# A minibinder against FecR

The target was the iron dicitrate transport regulator FecR from Oxalobacteraceae.

Target sequence: MSTAIDAHAAHEAAHWMMRLQGGELDDASRQALARWRARHPRNEAAWQRAEQVCRTFGMLSAPLAMPVLDRPARVQRRATLKPLAVLIVAGPAGWAMLKVAPWQEWTADLRTATGEIRHLTLADGSRLSLNTASAADIGFSAALRLVHLRAGEIHVATAPDPHPGRRPFIVRTSNGSVRAIGTRFTVRQDASLLGARTHVAVAQGAVEVRPAEGRPVILQAGWQASFDAAAASTPQPLAPHANAWLKGLLYADDTPLADVLAQLARYRHGVVRCDPAVARLRVSGVYQLRDTDALLALLQASLPIRVRRPSRFWISVEPA

Starting binder: SREEEIRRLQARAIMLLGQMFVASYIIEDDPEVTDENREKMKRELAQLLREFRETKRRIAELQ

This is the structural model for those sequences.
Amino acid sequence: MSTAIDAHAAHEAAHWMMRLQGGELDDASRQALARWRARHPRNEAAWQRAEQVCRTFGMLSAPLAMPVLDRPARVQRRATLKPLAVLIVAGPAGWAMLKVAPWQEWTADLRTATGEIRHLTLADGSRLSLNTASAADIGFSAALRLVHLRAGEIHVATAPDPHPGRRPFIVRTSNGSVRAIGTRFTVRQDASLLGARTHVAVAQGAVEVRPAEGRPVILQAGWQASFDAAAASTPQPLAPHANAWLKGLLYADDTPLADVLAQLARYRHGVVRCDPAVARLRVSGVYQLRDTDALLALLQASLPIRVRRPSRFWISVEPA
Amino acid sequence: SREEEIRRLQARAIMLLGQMFVASYIIEDDPEVTDENREKMKRELAQLLREFRETKRRIAELQ
Repeated sequence: MSTAIDAHAAHEAAHWMMRLQGGELDDASRQALARWRARHPRNEAAWQRAEQVCRTFGMLSAPLAMPVLDRPARVQRRATLKPLAVLIVAGPAGWAMLKVAPWQEWTADLRTATGEIRHLTLADGSRLSLNTASAADIGFSAALRLVHLRAGEIHVATAPDPHPGRRPFIVRTSNGSVRAIGTRFTVRQDASLLGARTHVAVAQGAVEVRPAEGRPVILQAGWQASFDAAAASTPQPLAPHANAWLKGLLYADDTPLADVLAQLARYRHGVVRCDPAVARLRVSGVYQLRDTDALLALLQASLPIRVRRPSRFWISVEPA
Repeated sequence: SREEEIRRLQARAIMLLGQMFVASYIIEDDPEVTDENREKMKRELAQLLREFRETKRRIAELQ
């Protein structure tokens, strides 16, 4: 049964494969891999392709264990927020439902497809935007306003909590947490489960970044940083136009072509290749993310490059 | 720093490997791919592999 390989699942499979190349997985990690493979057919498909590729190119130094990474007999519950998945309902009925819903608990499972950007207002009045190929669980409880970012990138503009307890607003990732202090900020998870980094950029206010196993640090407006489970990186000044995607725009200002193409690739299915010979060409302009074909055409018109399309899922950018 | 460089290279290696998985699927299973284009695409996949191996080598050199 042939199914298209999901790029997010392929990225997660790559994370697992890199861990295997680093040596034998412990029992907890083997169980986590089995749970991930069983979670969705797209993950198993990505894993089977990953095994095939790695076998073909001799990338696994140790044989896969027997039993070969099997489906778990029992999956640990990680979806503790699953009981009350609620989508935001637009219109008068949706508004009325939000007004009468118990505010001690509000849950939702939010997703965006590749190329989709969503904007919504949460139950507390905060604004949440999901960038391309993102997945987040919302779990507002009596104690906190939780957003669990499973994949991709979100932007948050917090509102004062209407709840009398003034619940903290927390974005949790696989690397730790980010607590809002009256803020506008962006959180991006490189991979949902595998020790990738979380990237945080603060446009207004401040956040507390708390690595899962490390000391918290405060990140002020105008700064960005990344963190893994152990520690946060040295803060860097916020990149200009970092949140242009909120308006569906990609800003490039003297930006290497390879970096522009890497951003463009986030909004398309398939593969975008950049020949190293043209990777350092400089791009300046403002482009609409909703039409990445037009973006490629504009690049081809303004740079000494050729855009080849051997299939609808494969873009090769090479010297003209 | 050296630790930041290692982390950056590890992220790149994972990205390259994931791209190789998707590329392999397209080469083998996309019906739009002609025989002529398949050979060119296989050469591009080979380039991804070289970039991946170079990235891993740089990681090993740093620690």

Nothing was measured in the lab: every structure and every effect described here is a computed prediction.

## The nonpolar faces of the two helices

The first design combined I26T and F52S. In the binder's first helix, Ile26 lay against the target's Val271, Phe313 and Trp314, while Phe52, in its second helix, rested on the target's Met18 and Met59. If both mutations were made, the prediction said, binding would probably be about the same.

Thr26 only grazed the target's Ser311, and Ser52 hardly reached its Met59. The binder also shifted, loosening the hold of its Ile14 while bringing its Gln10, Leu17 and Gln19 onto the target's Leu194, Gln21 and Val271, respectively. Those contacts may have offset the loss of two nonpolar side chains. The starting sequence remained the working design.

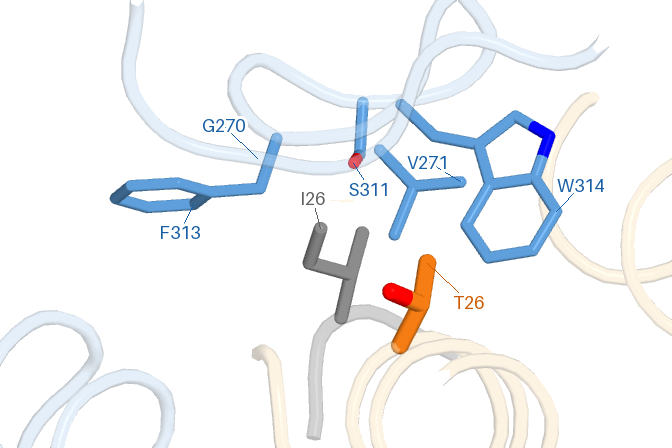
I26T beside the target's Val271, Ser311, Phe313 and Trp314, with the old side chain gray, the new one orange and target residues blue. In every panel, a dashed line is a polar contact in that particular model; the description keeps to bonds found in a majority of the models.

Next came L48E, at a second-helix leucine that leaned on the target's Arg273. The variant was predicted to bind about as strongly and was not kept. One might expect a glutamate to pair with that arginine, but Glu48 scarcely met it, and the binder's Glu51 lost its salt bridge there. Elsewhere, the binder's Glu28 gained a salt bridge to the target's Arg49 and a hydrogen bond to its Gln52, so the polar gains and losses may have balanced.

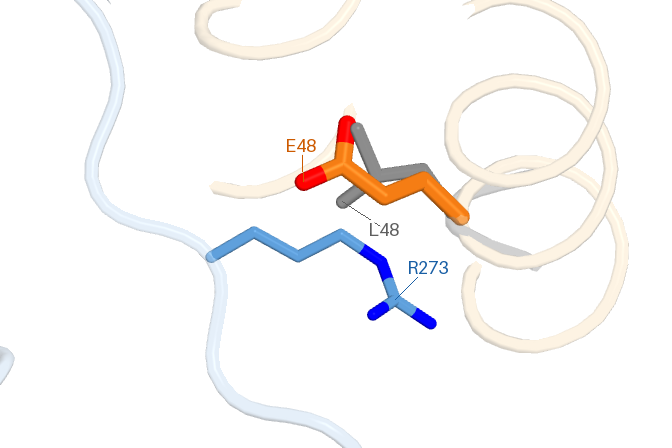
L48E beside the target's Arg273.

A23G and F52T changed the binder's Ala23, which touched the target's Trp314, and again its Phe52, on the two target methionines. Given this pair, the model expected essentially unaltered binding, and the working design stood. Gly23 made only glancing contact with the target's Val271 and Trp314, and Thr52 had no stable partner. In this background, at least, the phenylalanine ring seemed dispensable.

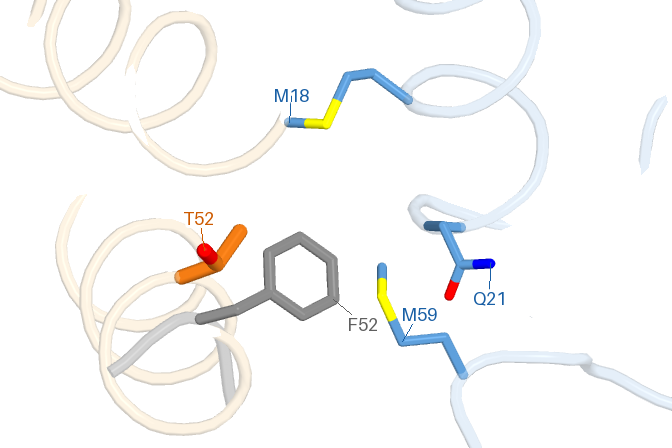
F52T with the target's Met18, Gln21 and Met59.

## Around the target's Arg273 and N-terminal helix

K40P and E51Q removed two charges from the binder's second helix. Lys40 sat near the like-charged Arg308 of the target, and Glu51 formed the salt bridge with the target's Arg273. With both made, predicted binding was left much as it was, so neither was carried forward.

Pro40 held no consistent contact, and Gln51 merely brushed the target's Arg273 and Pro276. The binder's Glu44 took over the bridge to that arginine, which perhaps covered the loss. Any relief of repulsion at position 40 could not be separated from the usual cost of proline in a helix.

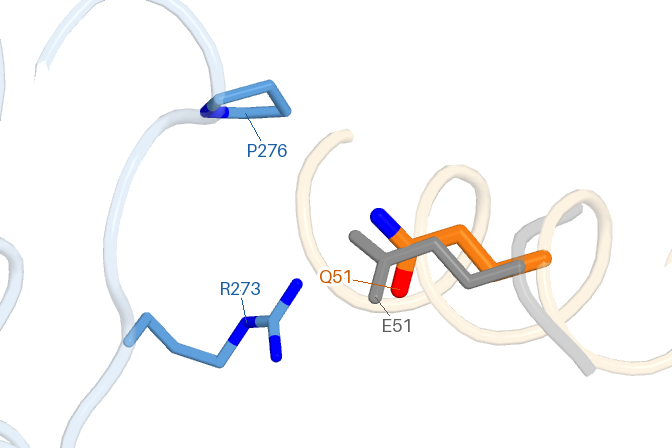
E51Q near the target's Arg273 and Pro276.

The next design paired G18S with L48H. The binder's Gly18, in the first helix, had only faint contact with the target's Ala10 and Ala14, and its Leu48 lay on the target's Arg273. This variant was predicted to bind far more strongly, and it became the working design.

Ser18 nestled against Ala10 and His11 in the target's N-terminal helix, while His48 kept the target's Arg273 and also reached its Trp314. The binder's Gln19 and Val22 closed onto that tryptophan too. Plausibly the serine filled a gap left by glycine, and the flat histidine ring suited a site between an arginine and an indole. Since the mutations arrived together, neither could be credited alone.

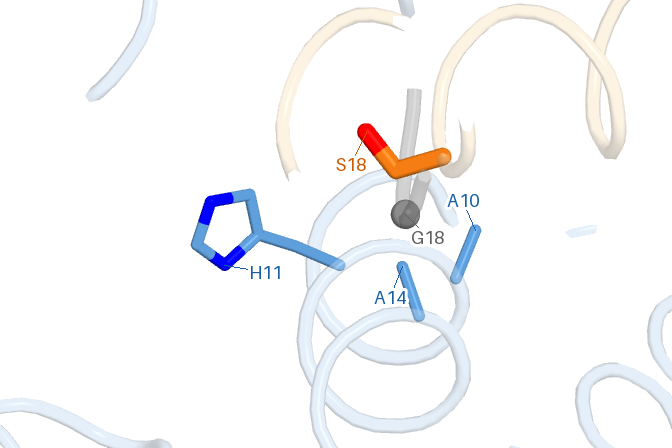
G18S with the target's Ala10, His11 and Ala14.

## The target's N-terminus and methionine patch

Y25W enlarged a ring near the end of the binder's first helix, where Tyr25 lay among the target's Ala4, Ile5, Arg49 and Phe313. Given tryptophan, the model expected similar binding, and tyrosine stayed. Trp25 kept those neighbors and added packing on the target's Thr3, with a hydrogen bond to its backbone. However, the binder's Glu44 lost its bridge to the target's Arg273, so the larger ring may simply have traded one interaction for another.

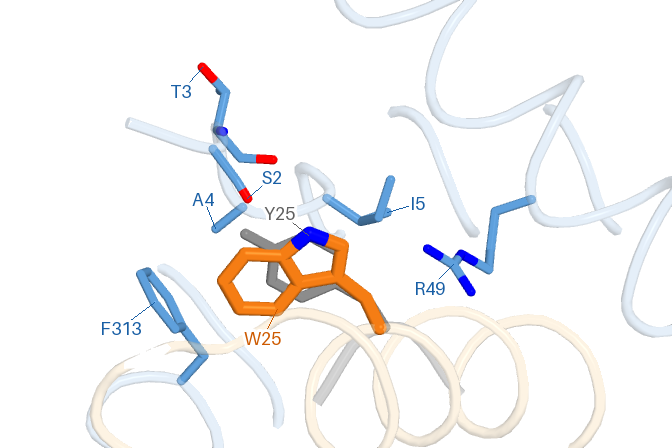
Y25W among the target's Thr3, Ala4, Ile5, Arg49 and Phe313.

F52I then put a branched aliphatic side chain where the binder's Phe52 covered the target's Met18 and Met59. If it were made, by the model's reckoning, binding would probably be badly compromised, and it was dropped.

The binder could no longer be placed reliably, so there were no contacts to explain the result. Loss of the ring was not a sufficient account, since serine and threonine had been tolerated, and threonine is β-branched too. Those designs, though, carried other mutations and predated Ser18 and His48, so the position may have become more demanding in the new background.

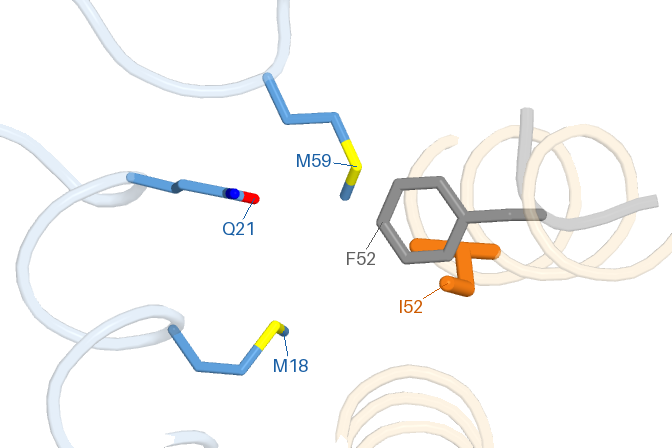
F52I with the target's Met18, Gln21 and Met59.

## The target's C-terminal strands

K40Y replaced the binder lysine whose positive charge sat close to the target's Arg308. The variant was predicted to bind more strongly, and Tyr40 joined Ser18 and His48 in the working design.

The tyrosine lay across the target's Arg308, Pro310 and Glu318 and hydrogen-bonded to its Ser316 and Glu318. Proline, alongside E51Q, had also removed the charge without a net gain. That suggested the benefit came from adding a broad ring with a polar tip, beyond any easing of repulsion.

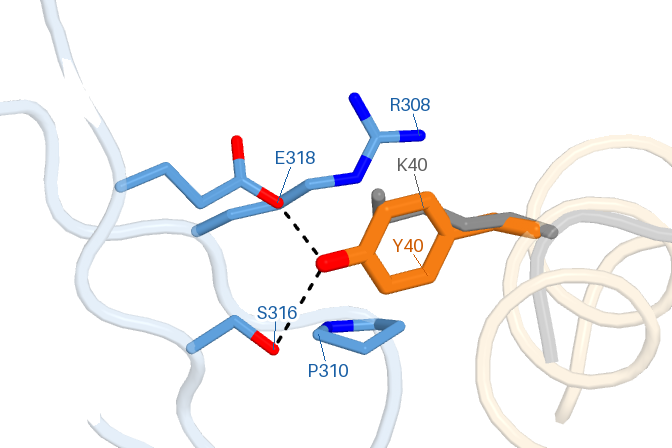
K40Y with the target's Arg308, Pro310, Ser316 and Glu318.

## The target's helical face

I14E and S24V both fell in the binder's first helix. Ile14 was seated among the target's His11, Ala14, His15 and Met18, and Ser24 hydrogen-bonded to the target's Arg49. Given the pair, the model expected greatly diminished binding, and both were discarded.

Glu14 left that seat for the target's Ser192, and Val24 exchanged the hydrogen bond for contact with the target's Val53. The binder's Gln19, Met20 and Phe21 each lost a packing partner. A carboxylate, which is costly to strip of water, likely fitted the isoleucine's site poorly, but the valine may have contributed as well.

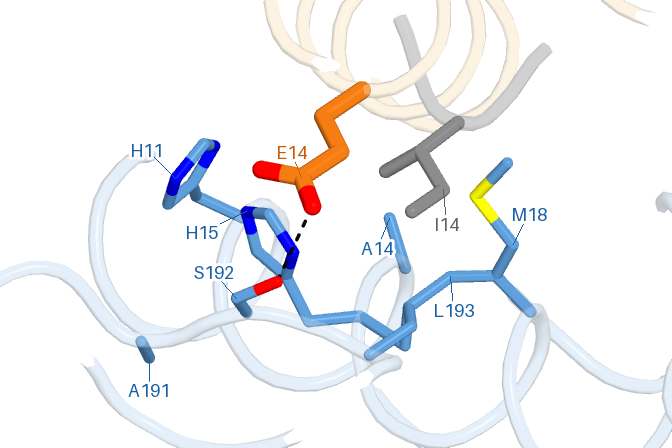
I14E with the target's His11, Ala14, His15, Met18 and Ser192.

Y25F and L49F followed. The binder's Tyr25 touched the target's Ala4, Ile5, Arg49 and Phe313, and its Leu49, in the second helix, met the target's Phe57. Were both made, modelled binding would probably be far weaker, so the working design was retained.

Phe25 kept only the target's Ala4 and Ile5, while Phe49 reached its Met59 as well as Phe57. The binder's Gln19 came away from the target's Val271 and Trp314. The missing hydroxyl could have unsettled position 25, where the tolerated tryptophan still offered a hydrogen-bond donor, or the bulk at 49 could have displaced the helices. The design did not distinguish these.

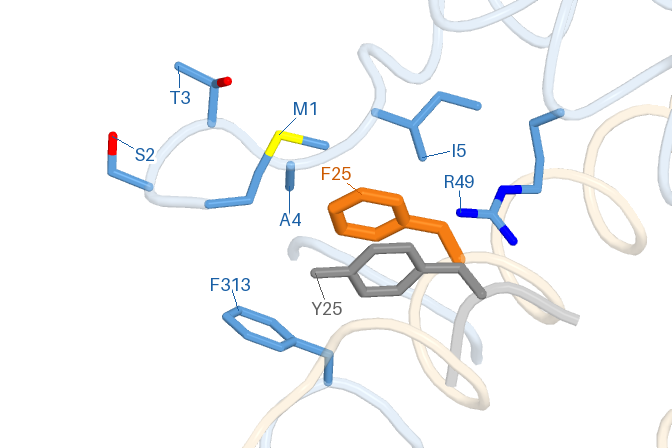
Y25F near the target's Ala4, Ile5, Arg49 and Phe313.

## The rim and the target's Phe57

A11E placed a charge in the binder's first helix, at an alanine with no lasting target contact. The variant was predicted to bind about as strongly and was not adopted. Glu11 found no partner either, presumably remaining in solvent.

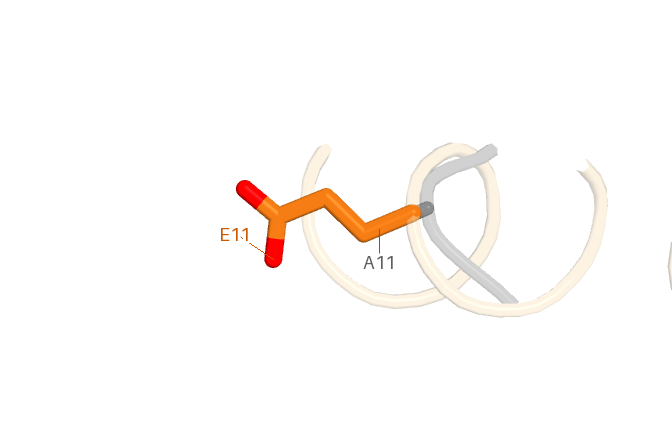
A11E, with no target residue near enough to be drawn.

Y25W was tried again, now with Tyr40 in the binder and Tyr25 still against the target's Ala4, Ile5, Arg49 and Phe313. Given this mutation, the model expected little change, and it was set aside. Trp25 occupied the same site, this time without engaging the target's Thr3. The site seemed to accept the larger ring without rewarding it.

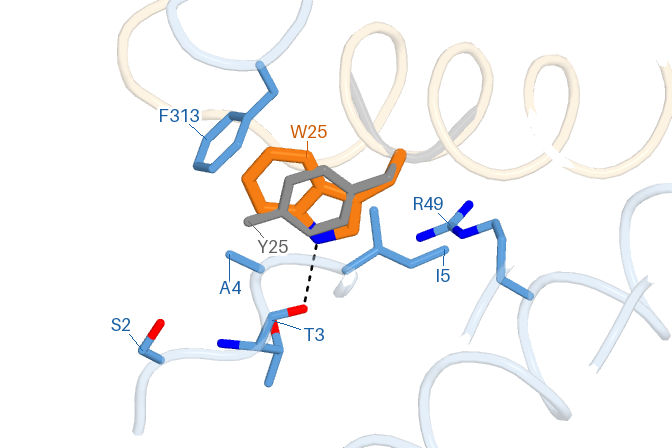
Y25W beside the target's Ala4, Ile5, Arg49 and Phe313.

D29A removed the aspartate at the end of the binder's first helix, which formed a salt bridge with the target's Arg49. If it were made, predicted binding would probably be largely untouched, and the aspartate stayed. Ala29 only skimmed the target's Ser2 and Arg49. The binder's Glu28 also paired with that arginine, which may have made this bridge redundant.

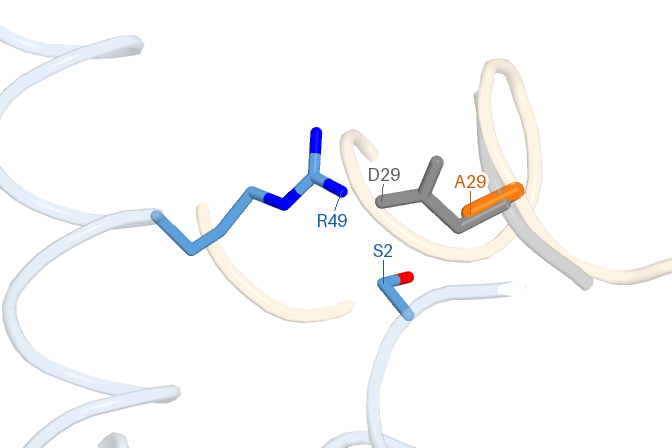
D29A with the target's Ser2 and Arg49.

L45Q put an amide where the binder's Leu45, in the second helix, rested on the target's Phe57. The variant was computed to bind about as well, and leucine was kept. Gln45 lay against the same ring, its methylenes perhaps supplying enough nonpolar surface.

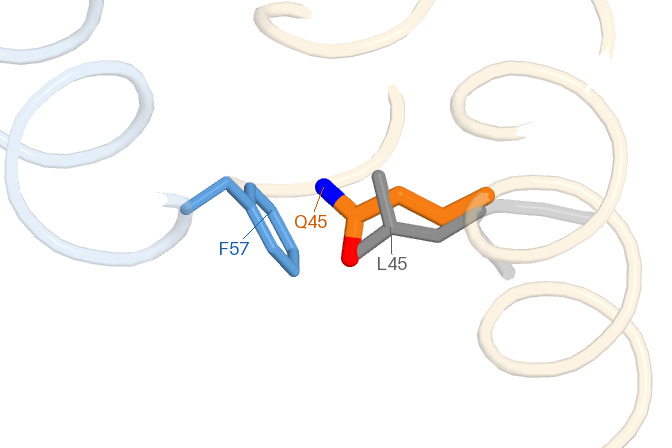
L45Q beside the target's Phe57.

## The whole interface

The best design carried G18S, K40Y and L48H. Its interface was modelled with confidence, and it was predicted to bind far better than the starting binder.

Final binder: SREEEIRRLQARAIMLLSQMFVASYIIEDDPEVTDENREYMKRELAQHLREFRETKRRIAELQ

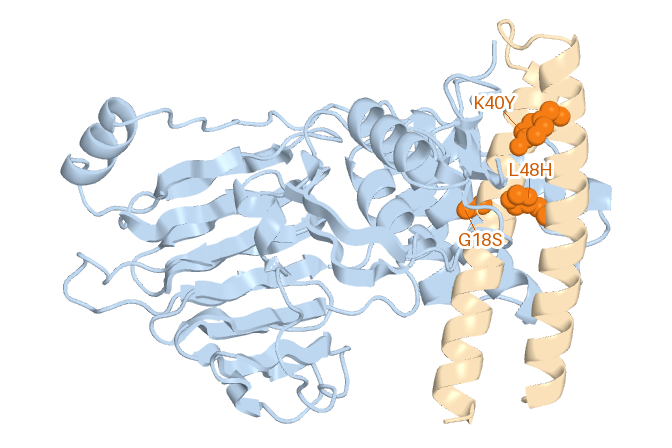
The final complex, with the target pale blue, the binder pale orange and the mutated side chains Ser18, Tyr40 and His48 as orange spheres.

The predictions favored a binder whose first helix laid nonpolar side chains, Ile14, Leu17, Met20 and Phe21, on the target's helices, although only Ile14 among these was varied. They favored a small serine at binder position 18 together with histidine at 48, accompanied by closer packing around the target's Trp314. At binder position 40 they preferred tyrosine, able to pack and hydrogen-bond, to a positive charge beside the target's Arg308. Position 25 accepted either tyrosine or tryptophan, both rings with a polar group, while positions 11, 29 and 45 tolerated the substitutions tried.

The changes to avoid in the improved binder, by these predictions, were isoleucine in place of Phe52, an acid at 14 combined with valine at 24, and phenylalanines at both 25 and 49.